Q: The target here is a bacterial DUF2442 domain-containing protein, possibly one domain of a longer chain, and the binder is a nanobody. What chemical problem does the site pose? Residues are counted straight along each chain as shown, not by an antibody numbering scheme.
Target sequence: MYLAIKDVKPLEDYTLLLKFENNEERIFDVKPYLEIGKFKELKDKNLFESVRVSFDSIEWANQLDLDPELLYEKSYNKSVKRNI
Starting nanobody: QVKLEESGGGLVQAGGSLRLSCAASGSTFSSLYMGWFRQAPGKEREFVADIGSYKGSTYYADSVKGRFTIYRDNYKNTVYLQMNSLKPEDTAVYYCNALDLLEPKEYWGQGTQVTVSS

Backbone model:
Amino acid sequence: MYLAIKDVKPLEDYTLLLKFENNEERIFDVKPYLEIGKFKELKDKNLFESVRVSFDSIEWANQLDLDPELLYEKSYNKSVKRNI
Amino acid sequence: QVKLEESGGGLVQAGGSLRLSCAASGSTFSSLYMGWFRQAPGKEREFVADIGSYKGSTYYADSVKGRFTIYRDNYKNTVYLQMNSLKPEDTAVYYCNALDLLEPKEYWGQGTQVTVSS
Repeated sequence: MYLAIKDVKPLEDYTLLLKFENNEERIFDVKPYLEIGKFKELKDKNLFESVRVSFDSIEWANQLDLDPELLYEKSYNKSVKRNI
Repeated sequence: QVKLEESGGGLVQAGGSLRLSCAASGSTFSSLYMGWFRQAPGKEREFVADIGSYKGSTYYADSVKGRFTIYRDNYKNTVYLQMNSLKPEDTAVYYCNALDLLEPKEYWGQGTQVTVSS
């Protein structure tokens, strides 16, 4: 069972604010992906900011998408600061 | 570690067809963003097609649109490239590419030769 994405907002430093169908708001860090394959294109700020909700998840204008379960598992609650 | 094994390359006449296969192992197949690239002698490796891990959205280089079709079979952990209406300029080594979105990390196959004779 997974939670669908209801809303997405690009933030600073290649992070995304995600709102899940249960109204949780979580931060997803895209930076680890910026060095692999087609995800390198997201370094372009205009493309990064093209992210939108598509179906039950998110998609950028170059048709990259991510699994909602991955988004939930790899994100953290916006009220909790993650240490690297 | 993701391991990619390509097959299906060979020699074909112009106008003919081939289907390439890339079997993946060593990670959850559904988390792999997969695609095909190709490299002709003396040229840089170029993008051919990819397919998304979640919705299965496909994207093609302009030079192959309408002729090539990428698709995946999650039961066989395999991505395919159906190549139709082949031209001599399609001659290249074709490489399978996978982005493991869980690590994240990029992996390449060893390549399979496609030769299109006129």

A: The site mixes grease and charge at close quarters. Ile36, Phe39, Leu64, Leu66, Pro68 and Leu70 of the target offer hydrophobic surface, which rewards well-fitted nonpolar side chains. Around them sit the acids Asp56, Glu59, Asp65 and Asp67 and the bases Lys38 and Lys74, which punish a like charge or a buried charge left without a partner. A binder has to cover the first group while answering the second. Every structure and every verdict on binding discussed here comes from computation, not from experiment.

Q: Start with Y54N, in the binder's second binding loop, CDR2. What does Tyr54 do beforehand?

A: Binder Tyr54 hydrogen-bonds to target Asp56 and packs against Asp56, Ser57, Asp67 and Pro68. The swap is predicted to impair binding, so the starting design remains the incumbent. Asn54 only grazes Asp56, Asp67 and Pro68. The likely reason is size: a small polar side chain cannot cover what the broad aromatic ring covers.

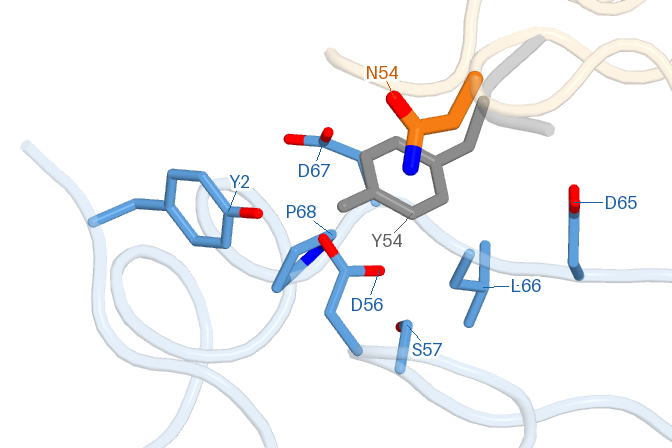
Close-up of Y54N, with the old side chain in gray, the new one in orange and target residues, including Asp56, Asp67 and Pro68, in blue. Throughout, dashed lines are the polar contacts of just the one model drawn; the discussion ignores those that don't recur across predictions.

Q: And Y54K, which puts a long, positively charged side chain in the same place, near those acids?

A: This variant also ranks worse in the computation, and the incumbent stands. Lys54 packs on target Asp67 and forms a salt bridge with Glu69, but the contacts with Asp56, Ser57 and Pro68 are gone. Binder Lys55 also loses its backbone hydrogen bond to Asp65. One new charge pair apparently does not make up for the lost aromatic surface.

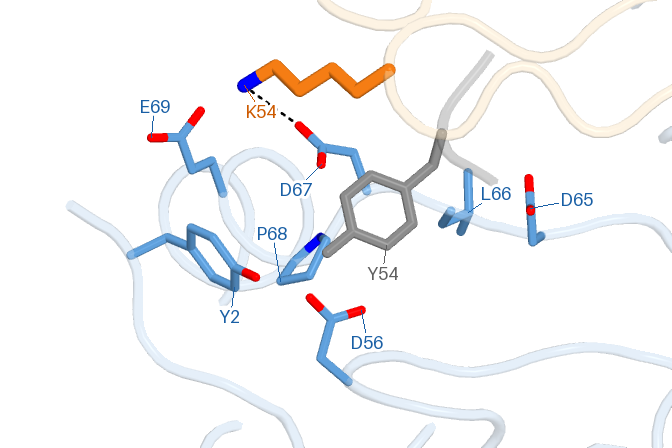
Close-up of Y54K beside target residues Asp56, Asp67, Pro68 and Glu69.

Q: Now CDR3, the third loop. L101F enlarges a side chain that packs on target Tyr33 and Phe39, at a residue whose backbone hydrogen-bonds to Tyr33. What follows?

A: The modelled interface deteriorates sharply, and the starting design is kept. The prediction no longer settles on a dependable placement for the binder, so there are no new contacts to interpret. One plausible inference is that the space taken by leucine has no room for a bulkier aromatic ring.

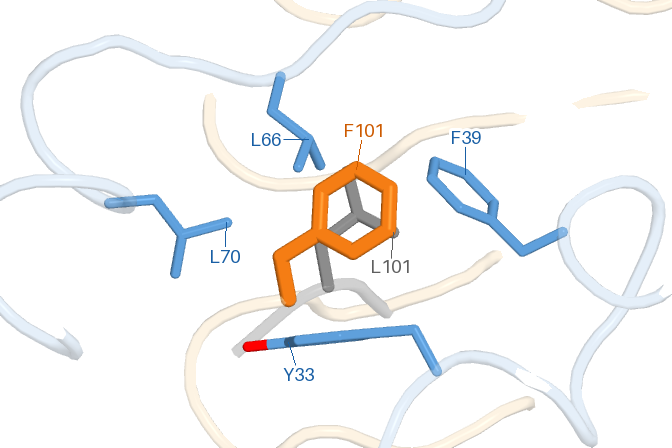
Close-up of L101F beside target residues Tyr33, Phe39, Leu66 and Leu70.

Q: Then four swaps together: Y33R in CDR1, D50E and G52N in CDR2, and E106R in CDR3. What are those positions doing?

A: In the incumbent, binder Tyr33 packs on target Leu64, Asp50 makes a salt bridge with Lys38, Gly52 just reaches Asp65, and Glu106 packs on Ile36. The four-swap variant is predicted to be severely damaging, and the incumbent is unchanged. Its pose is too uncertain to read contacts from. Two of the swaps bring in positive charge near a site that contains Lys38, which may hurt, but nothing here separates the four.

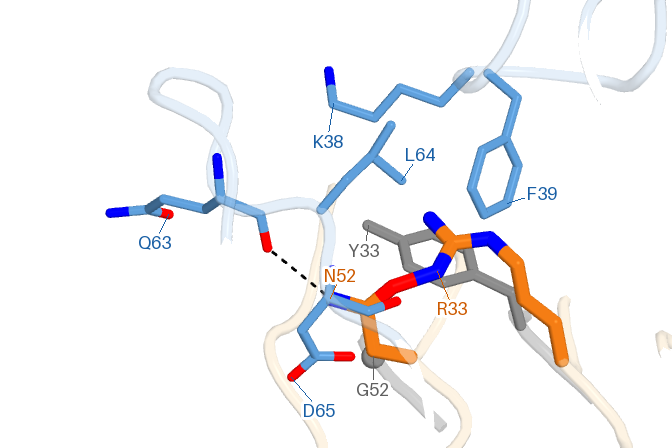
Close-up of Y33R and G52N beside target residues Lys38, Phe39, Leu64 and Asp65.

Q: P104S is a single swap in CDR3, where Pro104 packs on target Pro32 and Tyr33. How does serine fare?

A: Computed binding goes down by a large margin, and the incumbent holds. The model gives no trustworthy arrangement for Ser104. Serine is smaller and more polar than proline, so a loss of nonpolar contact with Pro32 and Tyr33 is a reasonable guess at the cause.

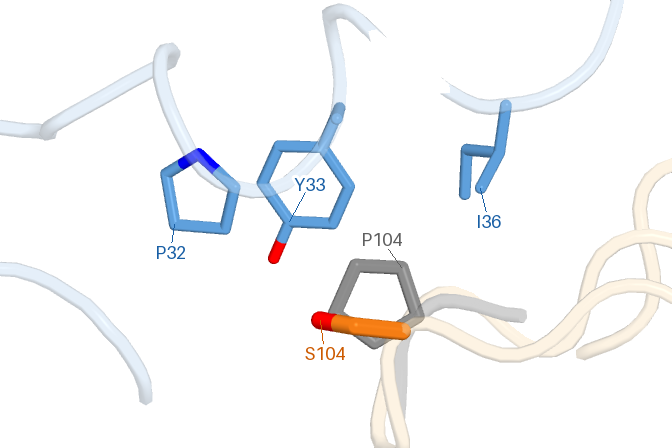
Close-up of P104S beside target residues Pro32, Tyr33 and Ile36.

Q: Back to position 54 with Y54S, which trades the same tyrosine and its contacts for a very small side chain?

A: The variant is predicted to bind less well than the incumbent, which stays in place. Ser54 packs on target Asp67 alone; the contacts with Asp56, Ser57 and Pro68 disappear. As with asparagine, the likely shortfall is surface: serine is polar enough for this acidic neighborhood but too small to span it.

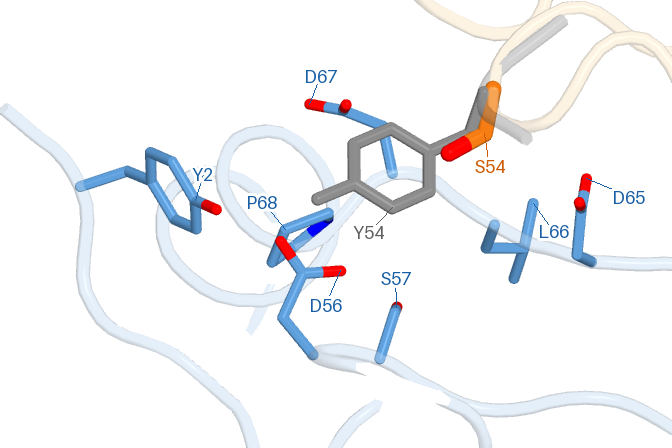
Close-up of Y54S beside target residues Asp56, Ser57, Asp67 and Pro68.

Q: Another group: Y33F, Y54H, L99E and L101E. Which contacts are at stake?

A: Tyr33 packs on target Leu64, and Tyr54 has its hydrogen bond and packing around Asp56. Leu99 packs on Ile36, Gly37 and Phe39, while Leu101 covers Tyr33 and Phe39. Together the swaps are predicted to be strongly damaging, and the starting design is still the incumbent. No reliable pose emerges. Two acids replacing leucines against nonpolar surface is a likely source of trouble, though the group cannot be divided.

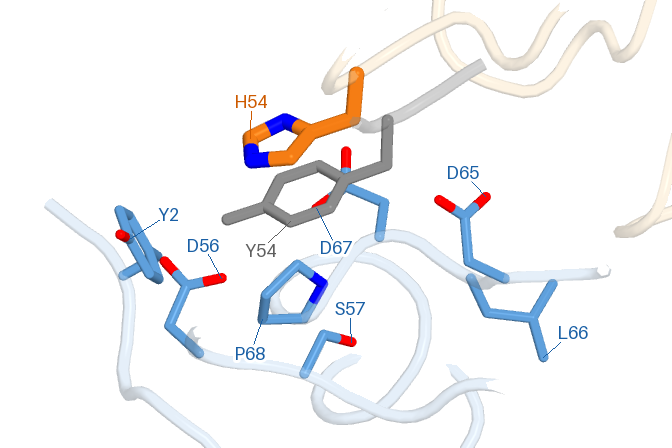
Close-up of Y54H, with the variant laid onto the earlier design's pose, beside target residues Asp56, Ser57, Asp67 and Pro68.

Q: L101Y returns to the leucine that packs on target Tyr33 and Phe39, this time with a ring that carries a hydroxyl. Does that matter?

A: It ranks far worse in the computation, and the incumbent does not change. Again the binder's placement is left unresolved. Since phenylalanine and tyrosine share extra bulk, size remains the simplest inference for this position.

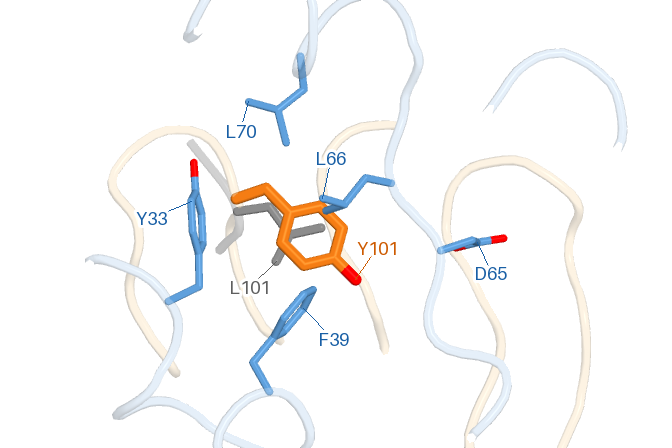
Close-up of L101Y beside target residues Tyr33, Phe39, Leu66 and Leu70.

Q: T28S is in CDR1, at a residue with no steady contact to the target. What does the model say?

A: The swap is predicted to be tolerated, with binding about level, and the incumbent is retained. Ser28 has no steady target contact either. Two small hydroxyl-bearing side chains that both sit clear of the interface would be expected to behave alike.

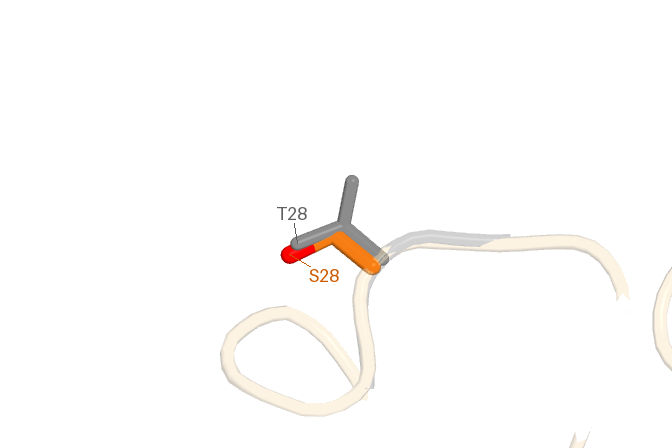
Close-up of T28S, where no target residue lies close enough to be drawn.

Q: Next, Y33I, D50Y, S53E and L102A together. What do the original residues contribute?

A: Tyr33 packs on target Leu64, Asp50 pairs with Lys38, Ser53 lies at the edge of Asp65, and Leu102 offers a backbone hydrogen bond to Lys74. The modelled interface deteriorates greatly, so the incumbent stays. Ile33 only skims Phe39. Tyr50 packs on Lys38 and Leu64 and hydrogen-bonds to the backbone of Lys38, but the salt bridge is lost. Glu53 sits near Asp67, a like charge, while Ala102 keeps the backbone bond to Lys74. Elsewhere, Leu101 gains Leu70, Glu106 bonds to the backbone of Gly37, and Lys55 loses its backbone bond to Asp65. Charge is a likely problem, but the blame cannot be assigned to one swap.

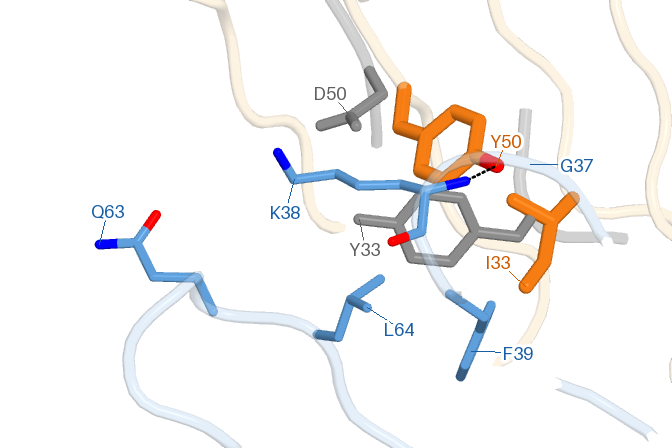
Close-up of D50Y and Y33I beside target residues Lys38, Phe39 and Leu64.

Q: And the group Y33Q, D50Q, K55R and P104V?

A: Beforehand, Tyr33 packs on target Leu64, Asp50 pairs with Lys38, and Pro104 packs on Pro32 and Tyr33. Lys55 hydrogen-bonds to Ser54, packs on Phe55, forms a salt bridge with Glu59 and makes a backbone bond to Asp65. The variant is predicted to impair binding, and the incumbent survives. Gln33 merely brushes Phe39 and Leu64, and Gln50 touches Lys38 without a charge pair. Arg55 still packs on Phe55 and bridges both Glu59 and Asp65; Val104 keeps both of proline's contacts. Binder Tyr59 gains Lys38, while Tyr54 stops packing on Asp56. The uncharged residue at 50 may contribute to the loss, but this is a group result.

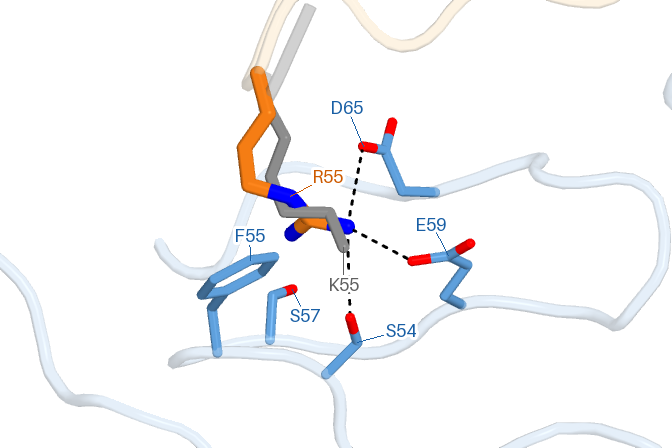
Close-up of K55R beside target residues Ser54, Phe55, Glu59 and Asp65.

Q: E106N removes a negative charge from CDR3, where Glu106 packs on target Ile36. What is the result?

A: Computed binding goes down steeply, and the starting design remains in front. Yet Asn106 still packs on Ile36, and Leu101 even gains contact with Leu66. The contacts do not explain the drop. Loss of the acidic charge is the obvious chemical difference, but how it acts is not visible.

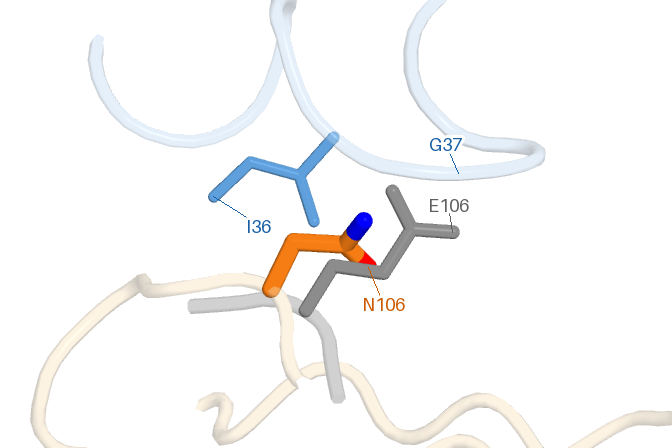
Close-up of E106N beside target residues Ile36 and Gly37.

Q: L99A trims the leucine that packs on target Ile36, Gly37 and Phe39. How is that judged?

A: The swap is predicted to be highly damaging, and the incumbent is kept. Ala99 reaches only Ile36. Binder Tyr33 now packs on Phe39, and Glu106 hydrogen-bonds to the backbone of Gly37, but these gains do not rescue the ranking. The likely cause is lost nonpolar surface.

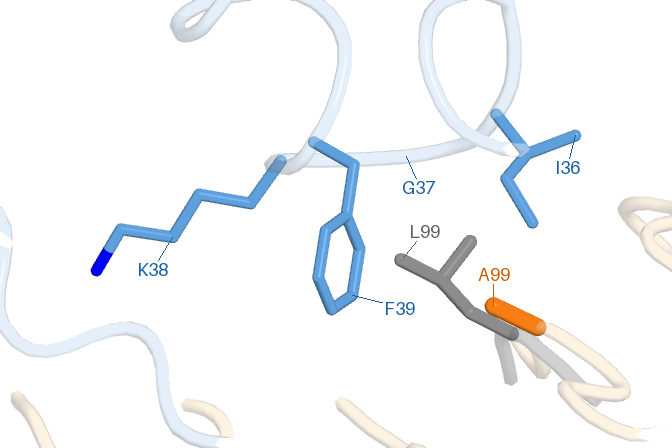
Close-up of L99A beside target residues Ile36, Gly37 and Phe39.

Q: L99G removes that side chain altogether. What then?

A: The variant ranks worse in the computation, though the drop is not as large as alanine's; the incumbent is unchanged. Gly99 scarcely meets Ile36. Tyr33 gains Phe39, Lys55 packs on Asp65, and Glu106 bonds to the backbone of Gly37. Lost leucine surface again fits the decline, but the contacts do not settle why glycine fares less badly than alanine.

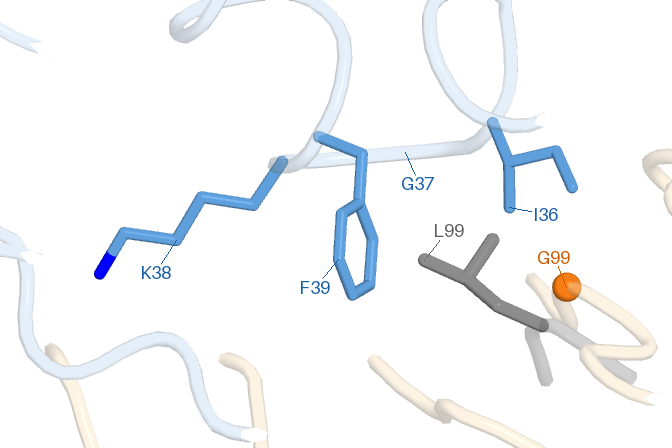
Close-up of L99G beside target residues Ile36, Gly37 and Phe39.

Q: L102E puts an acid at a CDR3 position whose listed contact is a backbone hydrogen bond to target Lys74. What happens?

A: The swap is predicted to improve binding, so the variant with Glu102 becomes the new incumbent. The backbone bond to Lys74 remains, Glu102 packs on Leu70, and Lys55 gains packing on Asp65. Glu102 also lies near Glu73, a like charge, so the contacts are mixed. Lys74's positive charge may favor an acid nearby, but no salt bridge appears to confirm it.

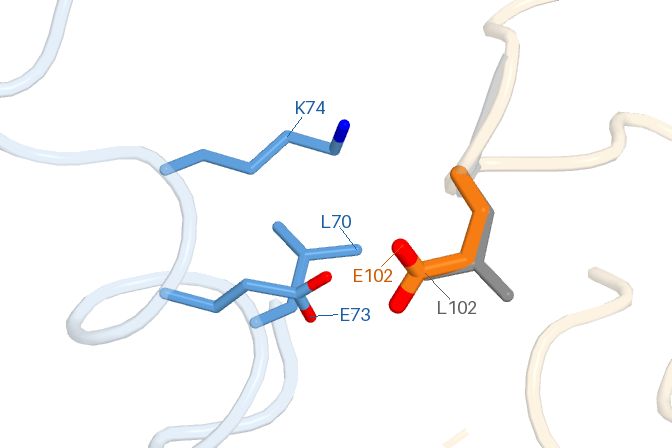
Close-up of L102E beside target residues Leu70, Glu73 and Lys74.

Q: On that incumbent, take Y33E, S53E, Y54T and L101R together. What do they replace?

A: They replace Tyr33 on target Leu64, Ser53 at the fringe of Asp65, Tyr54 with its contacts around Asp56 and Pro68, and Leu101 against Tyr33 and Phe39. The modelled interface deteriorates heavily, and the Glu102 design stays the incumbent. No firm pose is available. Adding charge where nonpolar contact prevailed is a plausible fault, shared among swaps that cannot be told apart.

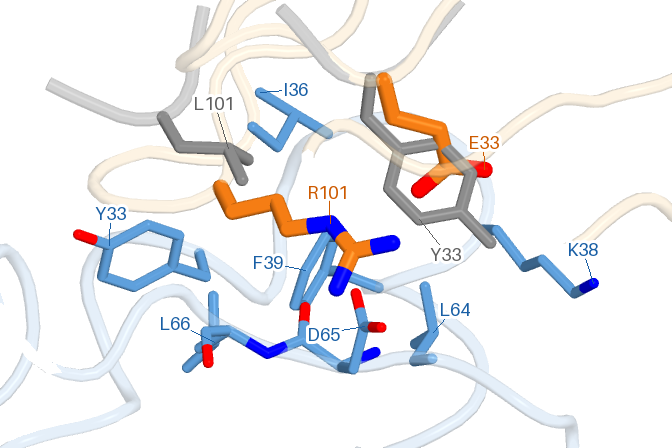
Close-up of L101R and Y33E, with the variant laid onto the earlier design's pose, beside target residues Tyr33, Phe39, Leu64 and Asp65.

Q: Now S31L in CDR1, K55L in CDR2, and E103N and K105G in CDR3, all at once. What is there to lose?

A: Ser31 and Glu103 have no steady target contact, and Lys105 barely meets Ile36. Lys55 does more: it hydrogen-bonds to Ser54, packs on Phe55 and Asp65, and pairs with Glu59. The combination is predicted to be advantageous, and all four swaps carry forward in the new incumbent. Leu31 packs on Asp67. Leu55 packs on Phe55, Glu59 and Asp65, with a backbone bond to Asp65. Ser53 now hydrogen-bonds to Asp65 through both side chain and backbone, and Tyr33 gains Lys38. On the other side, Glu102 loses Leu70 and its closeness to Glu73, and Glu106 leaves Ile36. Added nonpolar surface may help, but the credit belongs to the group.

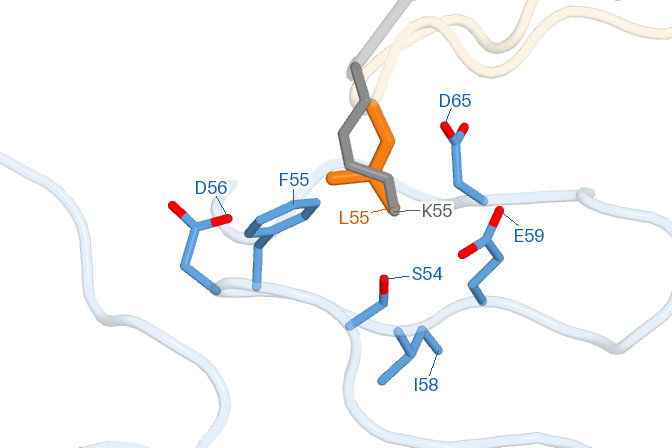
Close-up of K55L beside target residues Phe55, Glu59 and Asp65.

Q: Y33H changes the CDR1 tyrosine, which now packs on target Lys38 and Leu64. Which way does it go?

A: Computed binding goes up, and the variant with His33 takes over as the incumbent. His33 packs on Leu64 but no longer on Lys38, so the contact list, shorter than before, does not explain the gain. Histidine is a smaller, more polar ring, which may suit this mixed spot better.

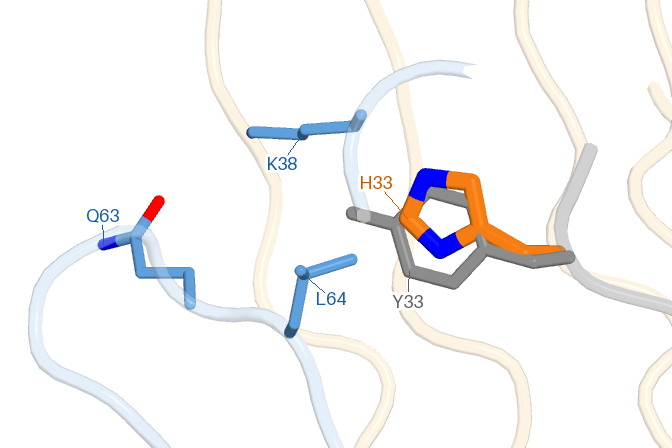
Close-up of Y33H beside target residues Lys38, Gln63 and Leu64.

Q: Finally D50F, at the CDR2 acid that packs on target Lys38 and forms a salt bridge with it?

A: The swap is predicted to be very damaging, and the His33 design keeps its place. Phe50 packs on Lys38 and Leu64, and His33 gains Phe39 and Asp65, including a hydrogen bond to the backbone of Asp65. However, the salt bridge is gone, as are both of Ser53's hydrogen bonds to Asp65. Losing the negative charge opposite Lys38 is the likeliest reason.

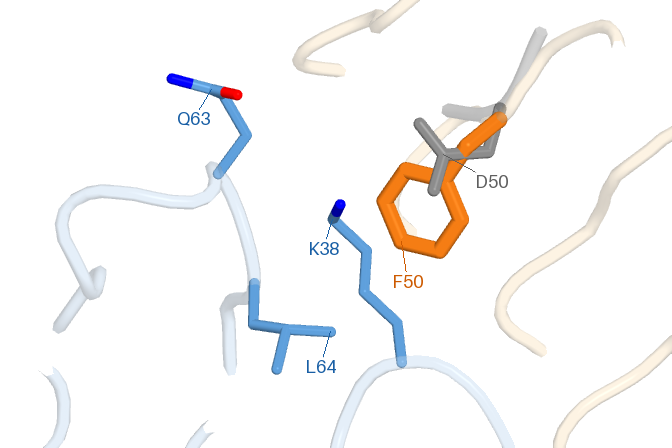
Close-up of D50F beside target residues Lys38, Gln63 and Leu64.

Q: Which design stands at the end, and how does it compare with the start?

A: The overall best is the His33 variant, which carries S31L, Y33H, K55L, L102E, E103N and K105G. It is predicted to bind far better than the starting design, with a confidently modelled interface. Whether it binds in reality is unknown.
Final nanobody: QVKLEESGGGLVQAGGSLRLSCAASGSTFSLLHMGWFRQAPGKEREFVADIGSYLGSTYYADSVKGRFTIYRDNYKNTVYLQMNSLKPEDTAVYYCNALDLENPGEYWGQGTQVTVSS

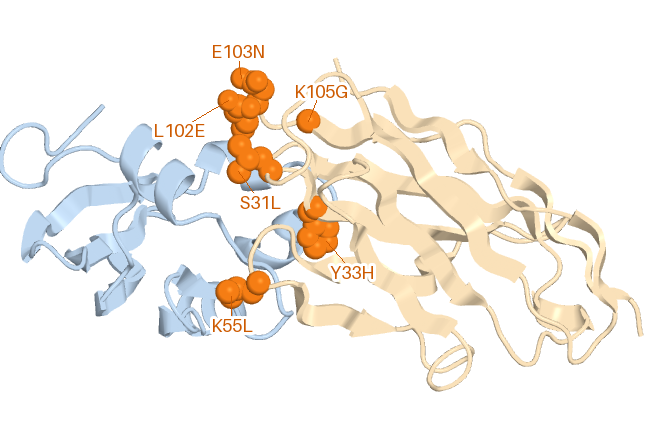
The whole final complex, with the target in pale blue, the binder in pale orange and the side chains that differ from the start as orange spheres.

Q: So what does this target want from a binder?

A: The predictions favor a nonpolar CDR3 core of exact size. Leu101 should stay leucine against target Tyr33 and Phe39, since both larger aromatics rank far worse. Leu99 should keep its bulk over Ile36, Gly37 and Phe39, since both trimmed versions lose. Pro104 suits Pro32 and Tyr33 better than serine does; valine keeps those contacts but appears only in a losing group.

In CDR2, the predictions favor a broad aromatic at 54, where tyrosine spans Asp56 to Pro68 and asparagine, lysine and serine each fall short. They also favor an acid at 50 to answer Lys38: phenylalanine fails there alone, and the other replacements, glutamate among them, appear only in losing groups. Glutamate at 106 is worth keeping too, though its contact with Ile36 does not explain why.

At 33, histidine is preferred to tyrosine, and at 102, glutamate to leucine. Leucines at 31 and 55 are supported only as part of their group of four. Position 28 accepts serine without much effect.

What to avoid is bulk at 101, small side chains at 54 and 99, and loss of the acid at 50 or 106. Glutamate at 53, close to Asp65 and Asp67, also looks unwise, but it has been seen only in losing groups, so that caution remains tentative.